# Substitutions in a nanobody designed against tropinone reductase I

The target was tropinone reductase I from Pentapetalae.

Target sequence: MAEAKINLGDRWSLKGLTALVTGGSRGIGHAIVEELARSGAVVHTCSRSQRDLHERLLEWESKGLKVTGSVCDLISRDEREKLMETVSSAFDGKLNILVSLAPY

Starting nanobody, numbered sequentially along the chain: EVQLVESGGGLVQAGESLRLSCAASGSISSFINVGWYRQPPGKQREGVAAIQLDGLPYYAESVKGRFAISKANAKNTVYLQMNSLRPEDTAVYYCKVLKKIRDYWGQGTQVTVSS

This is the structural model for those sequences.
Amino acid sequence: MAEAKINLGDRWSLKGLTALVTGGSRGIGHAIVEELARSGAVVHTCSRSQRDLHERLLEWESKGLKVTGSVCDLISRDEREKLMETVSSAFDGKLNILVSLAPY
Amino acid sequence: EVQLVESGGGLVQAGESLRLSCAASGSISSFINVGWYRQPPGKQREGVAAIQLDGLPYYAESVKGRFAISKANAKNTVYLQMNSLRPEDTAVYYCKVLKKIRDYWGQGTQVTVSS
């Protein structure tokens, strides 16, 4: 049985929505990314750790979840601004959900 | 609408190399995730390699150091260079792209590695 279908009710699906979750490679951020993607959202996430991020991205892709990612140090204003520009371009200016989490 | 056509598969001996190509019908610069997946005989489809928004490639542990993904935006093509092939690399290989919120898949190309 598909996990997202079991956990959601069809009337609250996130299909067609876009999300950015900062700090999604571990902990609570990882769980939020997975839950949003299982609900049908296209999720972009970021992490300072390239290794953790890539490991998570492979995991999510194997599950059929639509998740992409960038390596980003959220302390850096320039990197945060570049992240937002990249996400805006990728989502055609349409970001529906923003979850800002401190990185682990 | 994006259409993807894989090519470059075939039968090779262990230790040899193959280069897979995935030609896209749209501008590849607009894709936010490009990747290669494979389905070994009798098993579930698994991820092999991908290039993310930041341009960084990543690989499944089983292919690190042997496979290299790349893209040529001017040719609207994604490549998978597969070196030091092993019999366990035998699978149908698919390319996939994510554009905006939609996934697009190719029909696949067979790779068979004999010992």
């Amino acid at each position: 049985m598909a996990e997202a279908k079991i956990n959601l009710g069809d009337r609250w699906s996130l299909k067609g929505l876009t999300a950015l979750v900062t700090g999604g490679s571990r902990g609570i951020g990882h769980a939020i990314v997975e839950e949003l993607a299982r609900s049908g959202a296209v999720v972009h996430t970021c992490s300072r750790s390239q290794r953790d991020l890539h490991e998570r991205l492979l995991e999510w892709e194997s599950k059929g979840l639509k998740v992409t990612g960038s390596v980003c140090d959220l302390i850096s204003r320039d990197e945060r601004e570049k992240l937002m520009e990249t996400v805006s371009s990728a989502f055609d200016g349409k970001l529906n959900i923003l979850v800002s989490l401190a990185p682990y | 609408e994006v259409q993807l056509v894989e090519s470059g598969g075939g039968l090779v001996q262990a230790g040899e190399s193959l280069r897979l190509s995935c030609a896209a019908s749209g501008s590849i610069s607009s894709f936010i995730n490009v990747g290669w997946y494979r389905q070994p005989p009798g098993k579930q489809r698994e991820g092999v390699a991908a290039i993310q928004l930041d341009g960084l490639p990543y690989y499944a542990e089983s292919v690190k150091g042997r496979f290299a993904i790349s893209k040529a935006n001017a040719k609207n093509t994604v490549y998978l260079q597969m070196n030091s092939l092993r019999p366990e690399d035998t699978a149908v290989y698919y390319c996939k792209v994510l554009k905006k919120i939609r996934d697009y898949w190719g029909q696949g190309t067979q790779v068979t590695v004999s010992s």

All structures and binding effects described here were computed, and none was measured.

## Trial 1: Y to M at position 58

Y58, in the binder's CDR2, lay against target helix residues H54, L57 and L58. With methionine there, predicted binding was about the same, and tyrosine was retained. M58 reached the same residues, suggesting that a flexible nonpolar chain could cover this patch about as well as a ring.

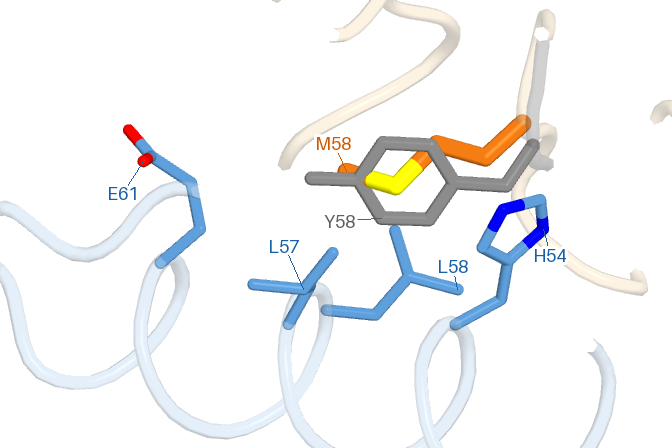
Y to M at position 58, with the old side chain gray, the new one orange, and target H54, L57, L58 and E61 blue. Only one of the repeated predictions is pictured each time, with dashes for its possible hydrogen bonds; a bond that most other predictions lack is treated as absent in the text.

## Trial 2: D to S at position 103

D103 in CDR3 only grazed target K66. Serine was predicted to impair binding and was not kept. The variant could not be placed reliably on the target; removing a negative charge near the lysine may have cost a useful attraction.

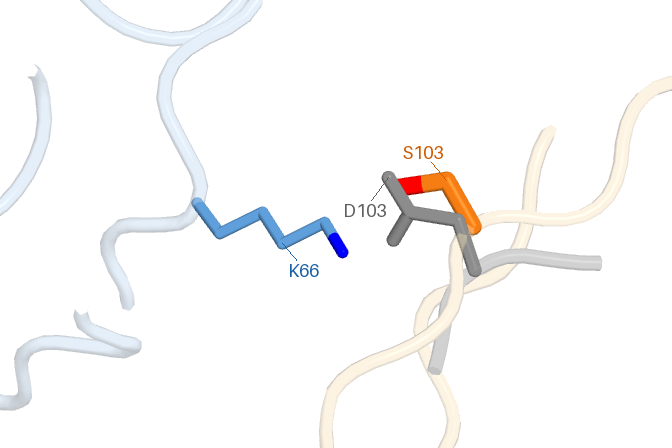
D to S at position 103, beside target K66.

## Trial 3: L to W at position 98

L98 in CDR3 made marginal contact with target V42, K66 and T68. The tryptophan variant was predicted to bind more tightly and became the best design so far.

W98 rested on target strand residues K66, V67 and T68, its broad ring probably filling space that leucine had left open. Binder D103 gained a salt bridge to target K66, and the binder's G47 backbone gained a hydrogen bond to target S62. Binder D54 lost its hydrogen bond to the target's V71 backbone.

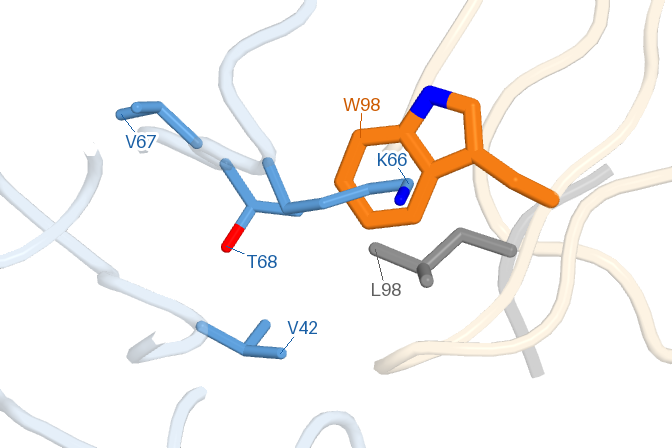
L to W at position 98, with target V42, K66, V67 and T68.

## Trial 4: Y to L at position 59

Y59 in CDR2 brushed target L58. Leucine made the nanobody less likely to bind, by the model, and was discarded. The light contact persisted, but the hydrogen bond from binder G47 to target S62 disappeared, so the effect may have been indirect.

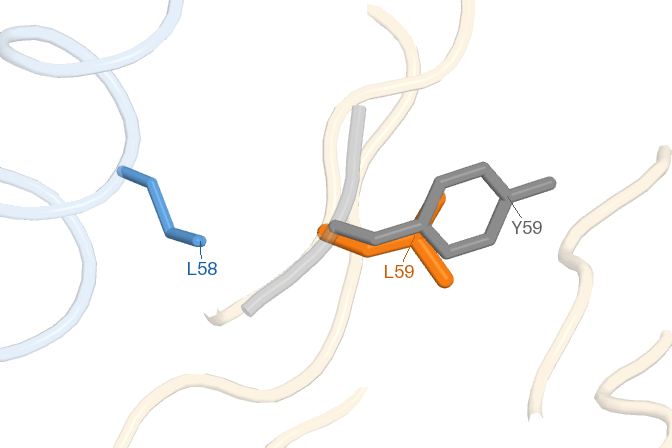
Y to L at position 59, near target L58.

## Trial 5: W to T at position 98

Threonine replaced the binder tryptophan that covered target K66, V67 and T68. This was predicted to destabilize the complex greatly, and W98 stayed. No dependable binding arrangement emerged, plausibly because a small polar side chain could not span the same surface.

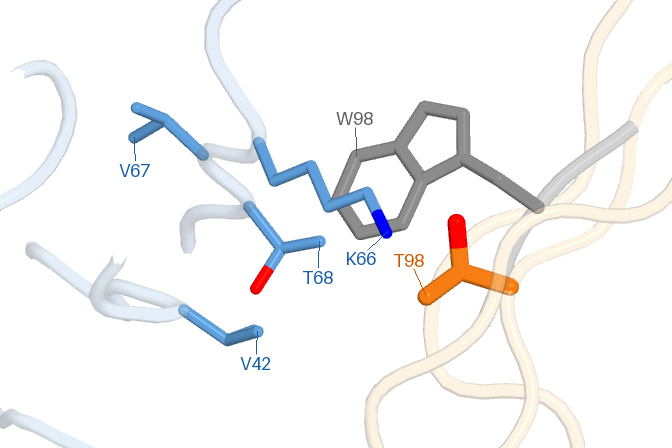
W to T at position 98, with target V42, K66, V67 and T68.

## Trial 6: N to I at position 33

In the best design so far, N33 in CDR1 formed a hydrogen bond with target E61. The isoleucine variant was predicted to bind much more weakly and was dropped. Its placement was uncertain. Isoleucine's side chain cannot donate a hydrogen bond to a carboxylate, which may explain the loss.

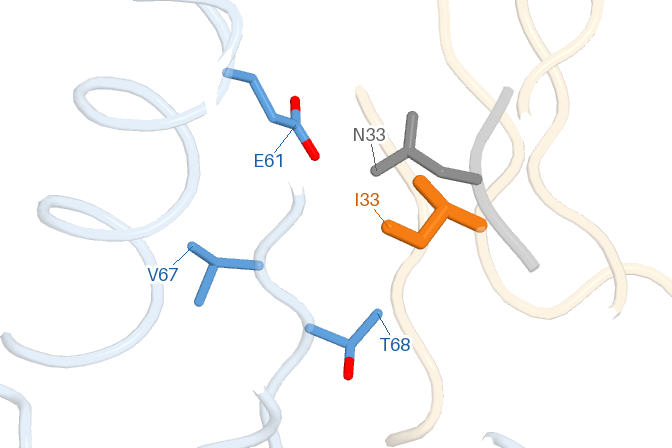
N to I at position 33, with target E61, V67 and T68.

## Trial 7: D to S at position 54

The binder's D54, in CDR2, was hydrogen-bonded to the target's H54. Serine was predicted to impair binding, so aspartate remained. S54 bonded instead to the backbone of target G69, binder I101 met target K15, and binder G47 lost its bond to target S62. These scattered changes suggested a less favorable seating of the nanobody.

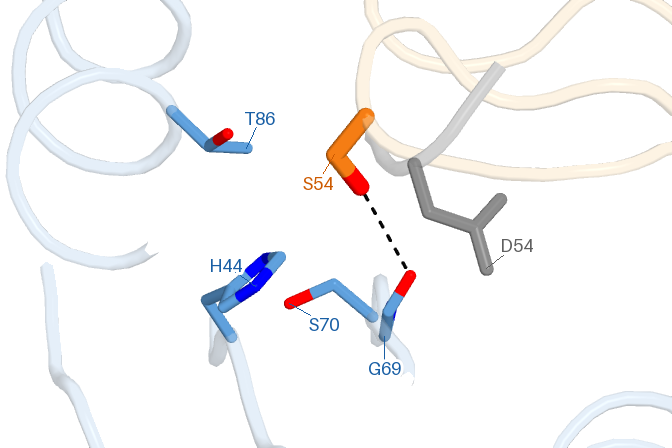
D to S at position 54, with the old binder overlaid on the new pose and target H44, G69, S70 and T86 drawn.

## Trial 8: N to D at position 33

Binder N33, a hydrogen-bond partner of target E61, was changed to the similarly shaped aspartate. By the model, this variant was far less likely to bind, and it was set aside. It had no well-defined position on the target. Exchanging the amide for a carboxylate probably removed a donor and repelled the glutamate.

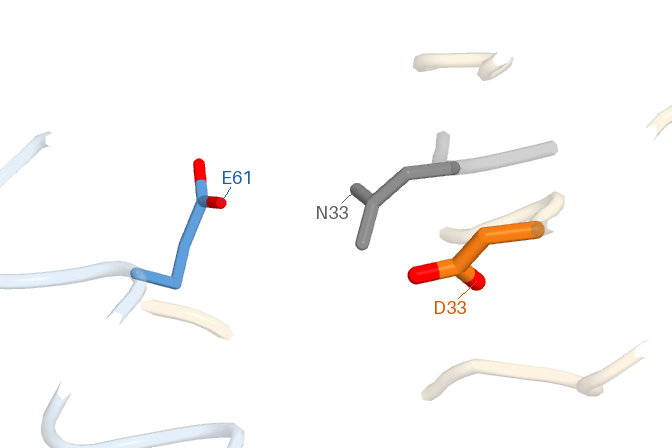
N to D at position 33, beside target E61.

## Trial 9: D to Y at position 103

Binder D103 by now formed a salt bridge with target K66. Tyrosine was predicted to impair binding severely and was rejected. The modelled complex was too uncertain to assign contacts, but loss of the charge pair was a likely cause, perhaps compounded by the ring's bulk.

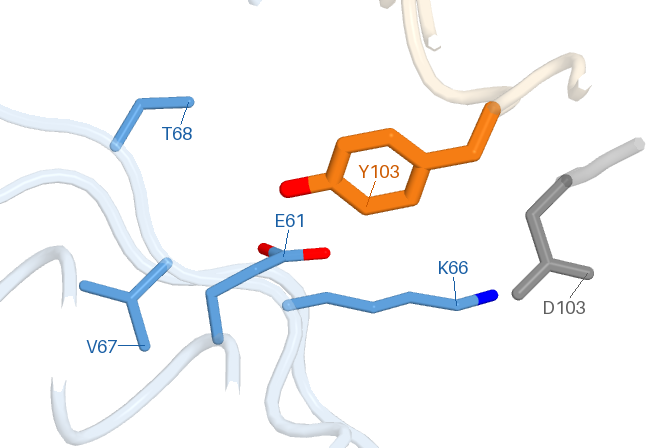
D to Y at position 103, with target E61, K66, V67 and T68.

## Trial 10: K to L at position 100

K100 in CDR3 lay against target D92 and formed a salt bridge with it. Leucine was predicted to stabilize the complex and was carried forward alongside W98.

L100 nestled against target V42 and F91, and its backbone formed a hydrogen bond with target K66. Covering this nonpolar patch apparently outweighed the salt bridge, a type of contact that often contributes little when exposed to water.

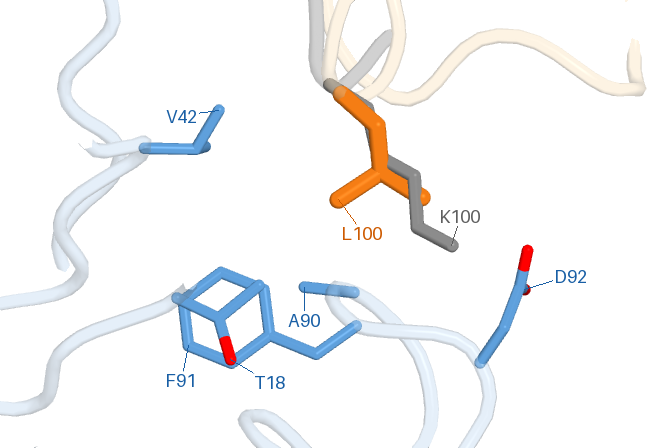
K to L at position 100, with target T18, V42, A90, F91 and D92.

## Trial 11: I to T at position 101

I101 in CDR3 made a hydrogen bond to target K66 through its backbone. Threonine was predicted to improve binding and joined W98 and L100 in the best design so far.

T101 itself only skimmed target K66, but binder W98 now reached target V42, and binder L100 reached target D92. The smaller, more polar residue may have let its neighbors in the loop settle closer to the target.

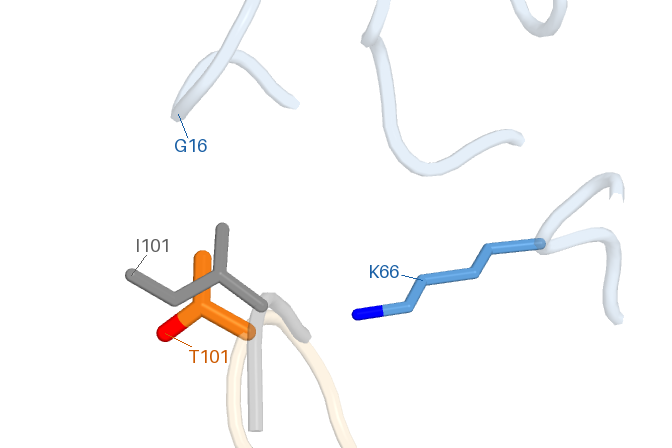
I to T at position 101, with target G16 and K66.

## Trial 12: L to F at position 53

L53 in CDR2 sat against target T68 and T86. With phenylalanine, the nanobody was predicted to bind far more weakly, and leucine was retained.

F53 kept those contacts and added target H44 and A90, but binder I32 lost its hold on target T68 and A90. Binder Y37 exchanged packing against target E61 for a hydrogen bond, and binder L56 met target H54. The larger ring may have crowded CDR1 off the surface.

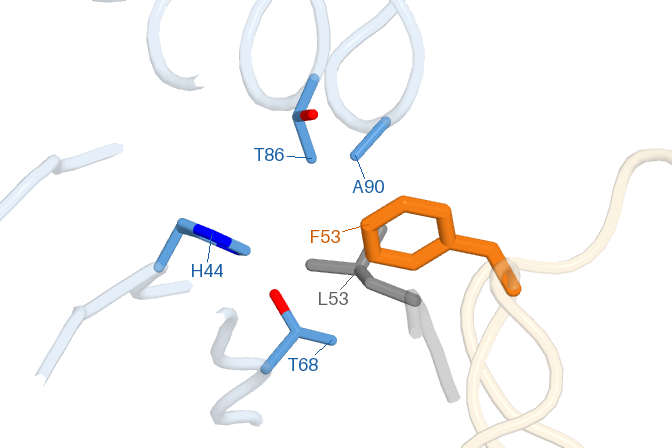
L to F at position 53, with the old binder overlaid on the new pose and target H44, T68, T86 and A90 drawn.

## Trial 13: R to E at position 102

R102 in CDR3 had no consistent contact with the target. Reversing its charge was predicted to destabilize the complex, and arginine stayed. E102 grazed target K66, while binder Q52 and D54 gained hydrogen bonds to target E61 and H54, respectively. Binder K99 lost its salt bridge to target D92, which possibly outweighed those gains.

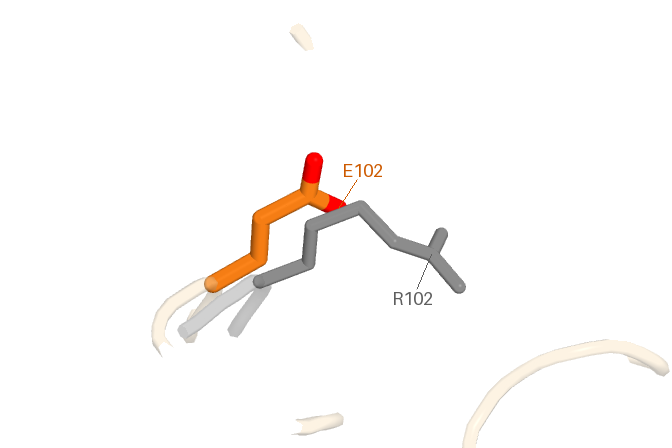
R to E at position 102, with no target residue near enough to draw.

## Trial 14: N to T at position 33

Threonine took the place of binder N33, which was still hydrogen-bonded to target E61. The substitution was predicted to impair binding greatly and was not adopted.

T33 made only faint contact with target T68, its side chain probably too short to reach the glutamate. Binder Y37 gained a hydrogen bond to target E61, but binder Y58 lost its own, and binder L100 left target V42. The bond from binder G47 to target S62 also disappeared.

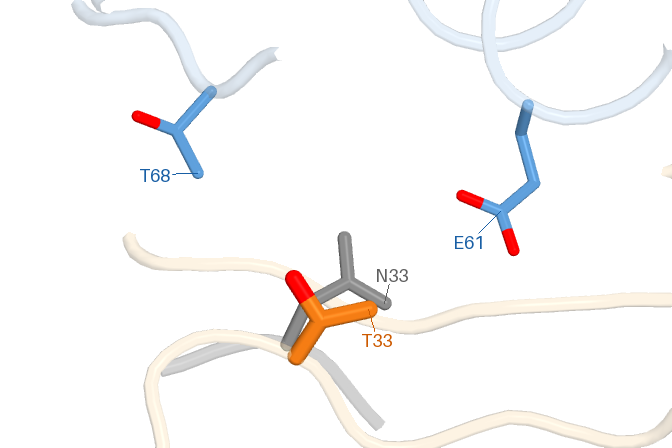
N to T at position 33, with target E61 and T68.

## Trial 15: P to K at position 57

P57 in CDR2 lightly touched target H54. The lysine variant was less likely to bind, by the model, so proline was kept.

K57 remained just as peripheral. Binder Y37 gained a hydrogen bond to target E61, and binder L53 and D54 met target S89 and T86, respectively. However, binder Q52 lost its bond to the target's V67 backbone, and binder K99 and L100 lost their interactions with target D92. Proline's rigidity may have helped set the nanobody's orientation.

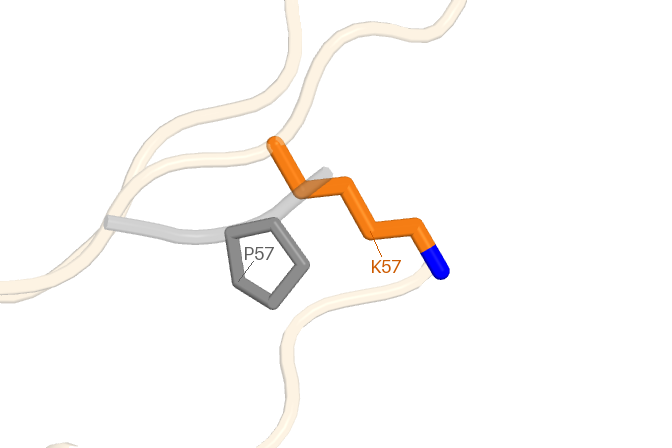
P to K at position 57, with no target residue close enough to show.

## Trial 16: N to I at position 33

Isoleucine again replaced binder N33 and its hydrogen bond to target E61, now with L100 and T101 in the binder. It was predicted to destabilize the complex strongly and was discarded. No reliable placement was found, suggesting that the altered CDR3 could not compensate for the missing amide.

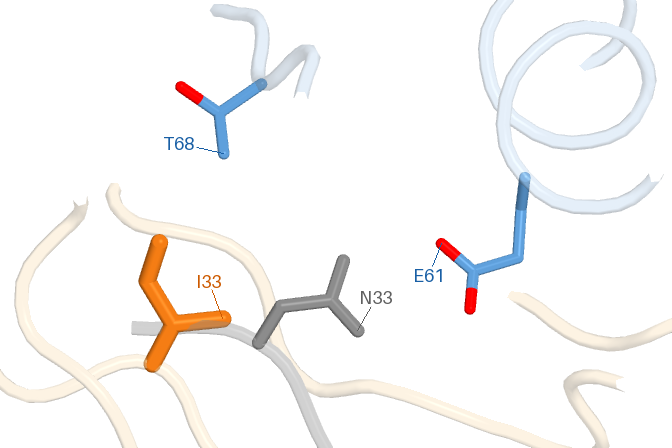
N to I at position 33, with target E61 and T68.

## Trial 17: W to R at position 98

Binder W98 covered target V42, K66, V67 and T68. The arginine variant was predicted to bind much more weakly, and tryptophan remained. The resulting interface was uncertain. Although large, arginine lacks a broad nonpolar face, and its charge may have repelled target K66.

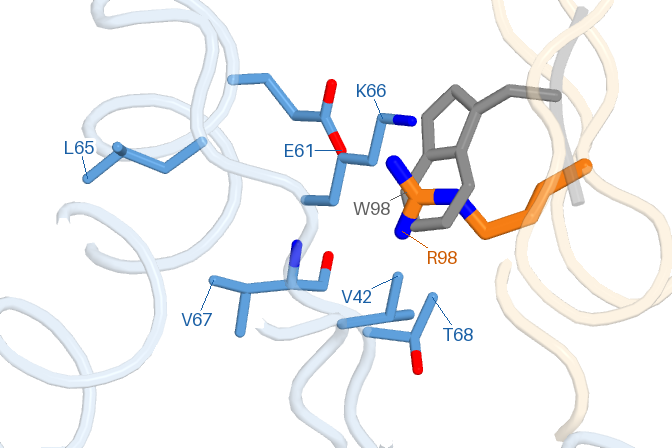
W to R at position 98, with target V42, E61, L65, K66, V67 and T68.

## Trial 18: Y to V at position 59

Binder Y59 still had only glancing contact with target L58. Valine was predicted to impair binding and was not kept. V59 touched that residue just as lightly, while binder L100 lost its packing against target V42. The local contacts did not explain the result.

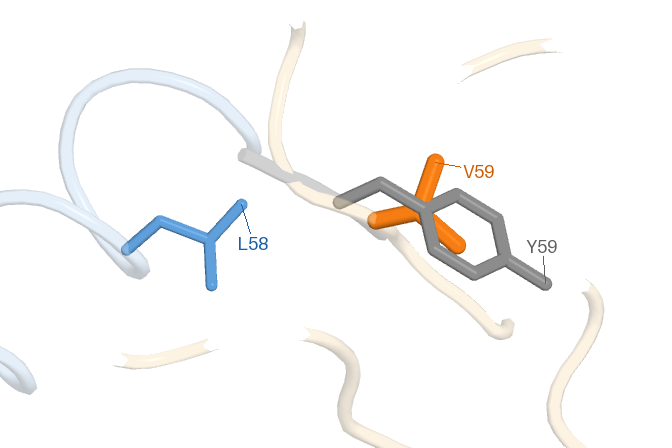
Y to V at position 59, near target L58.

## The design with W98, L100 and T101

The best design overall came from trial 11 and combined L to W at position 98, K to L at position 100 and I to T at position 101. It was predicted to bind far more tightly than the starting nanobody, and its interface was modelled with confidence.

Final sequence: EVQLVESGGGLVQAGESLRLSCAASGSISSFINVGWYRQPPGKQREGVAAIQLDGLPYYAESVKGRFAISKANAKNTVYLQMNSLRPEDTAVYYCKVWKLTRDYWGQGTQVTVSS

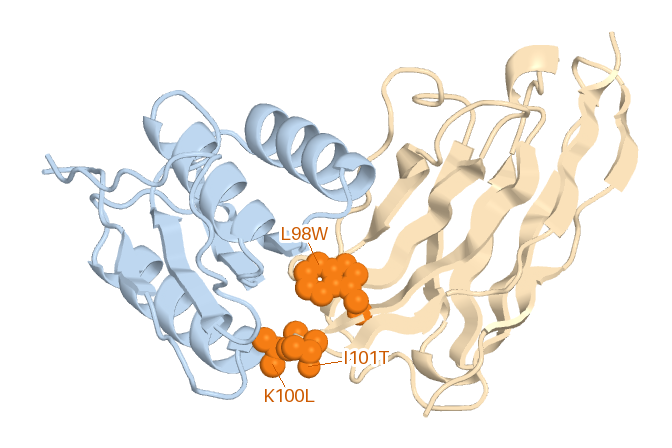
The final complex, with the target pale blue, the binder pale orange and the substituted side chains as orange spheres.

## What the predictions favor against this target

In CDR3, the predictions favor a broad aromatic residue at position 98, covering target V42 and the K66 to T68 strand, and a nonpolar residue at 100 against target V42 and F91. Threonine is preferred to isoleucine at 101. Charge pairs flank this patch, joining binder D103 to target K66 and binder K99 to target D92.

On the target helix, the predictions favor asparagine at binder position 33 as a hydrogen-bond donor to target E61. Binder Y58 covers target H54, L57 and L58, although methionine served about equally in the starting design. Binder Q52 bonds to the target strand's backbone, with binder I32 and L53 packed nearby around target T68.

The binder changes to avoid, by the model, are threonine or arginine at 98; isoleucine, aspartate or threonine at 33; loss of the negative charge at 103; and phenylalanine at 53, despite its added contacts. The predictions also favor keeping binder D54, P57, Y59 and R102, even though these residues made little direct contact in the final complex.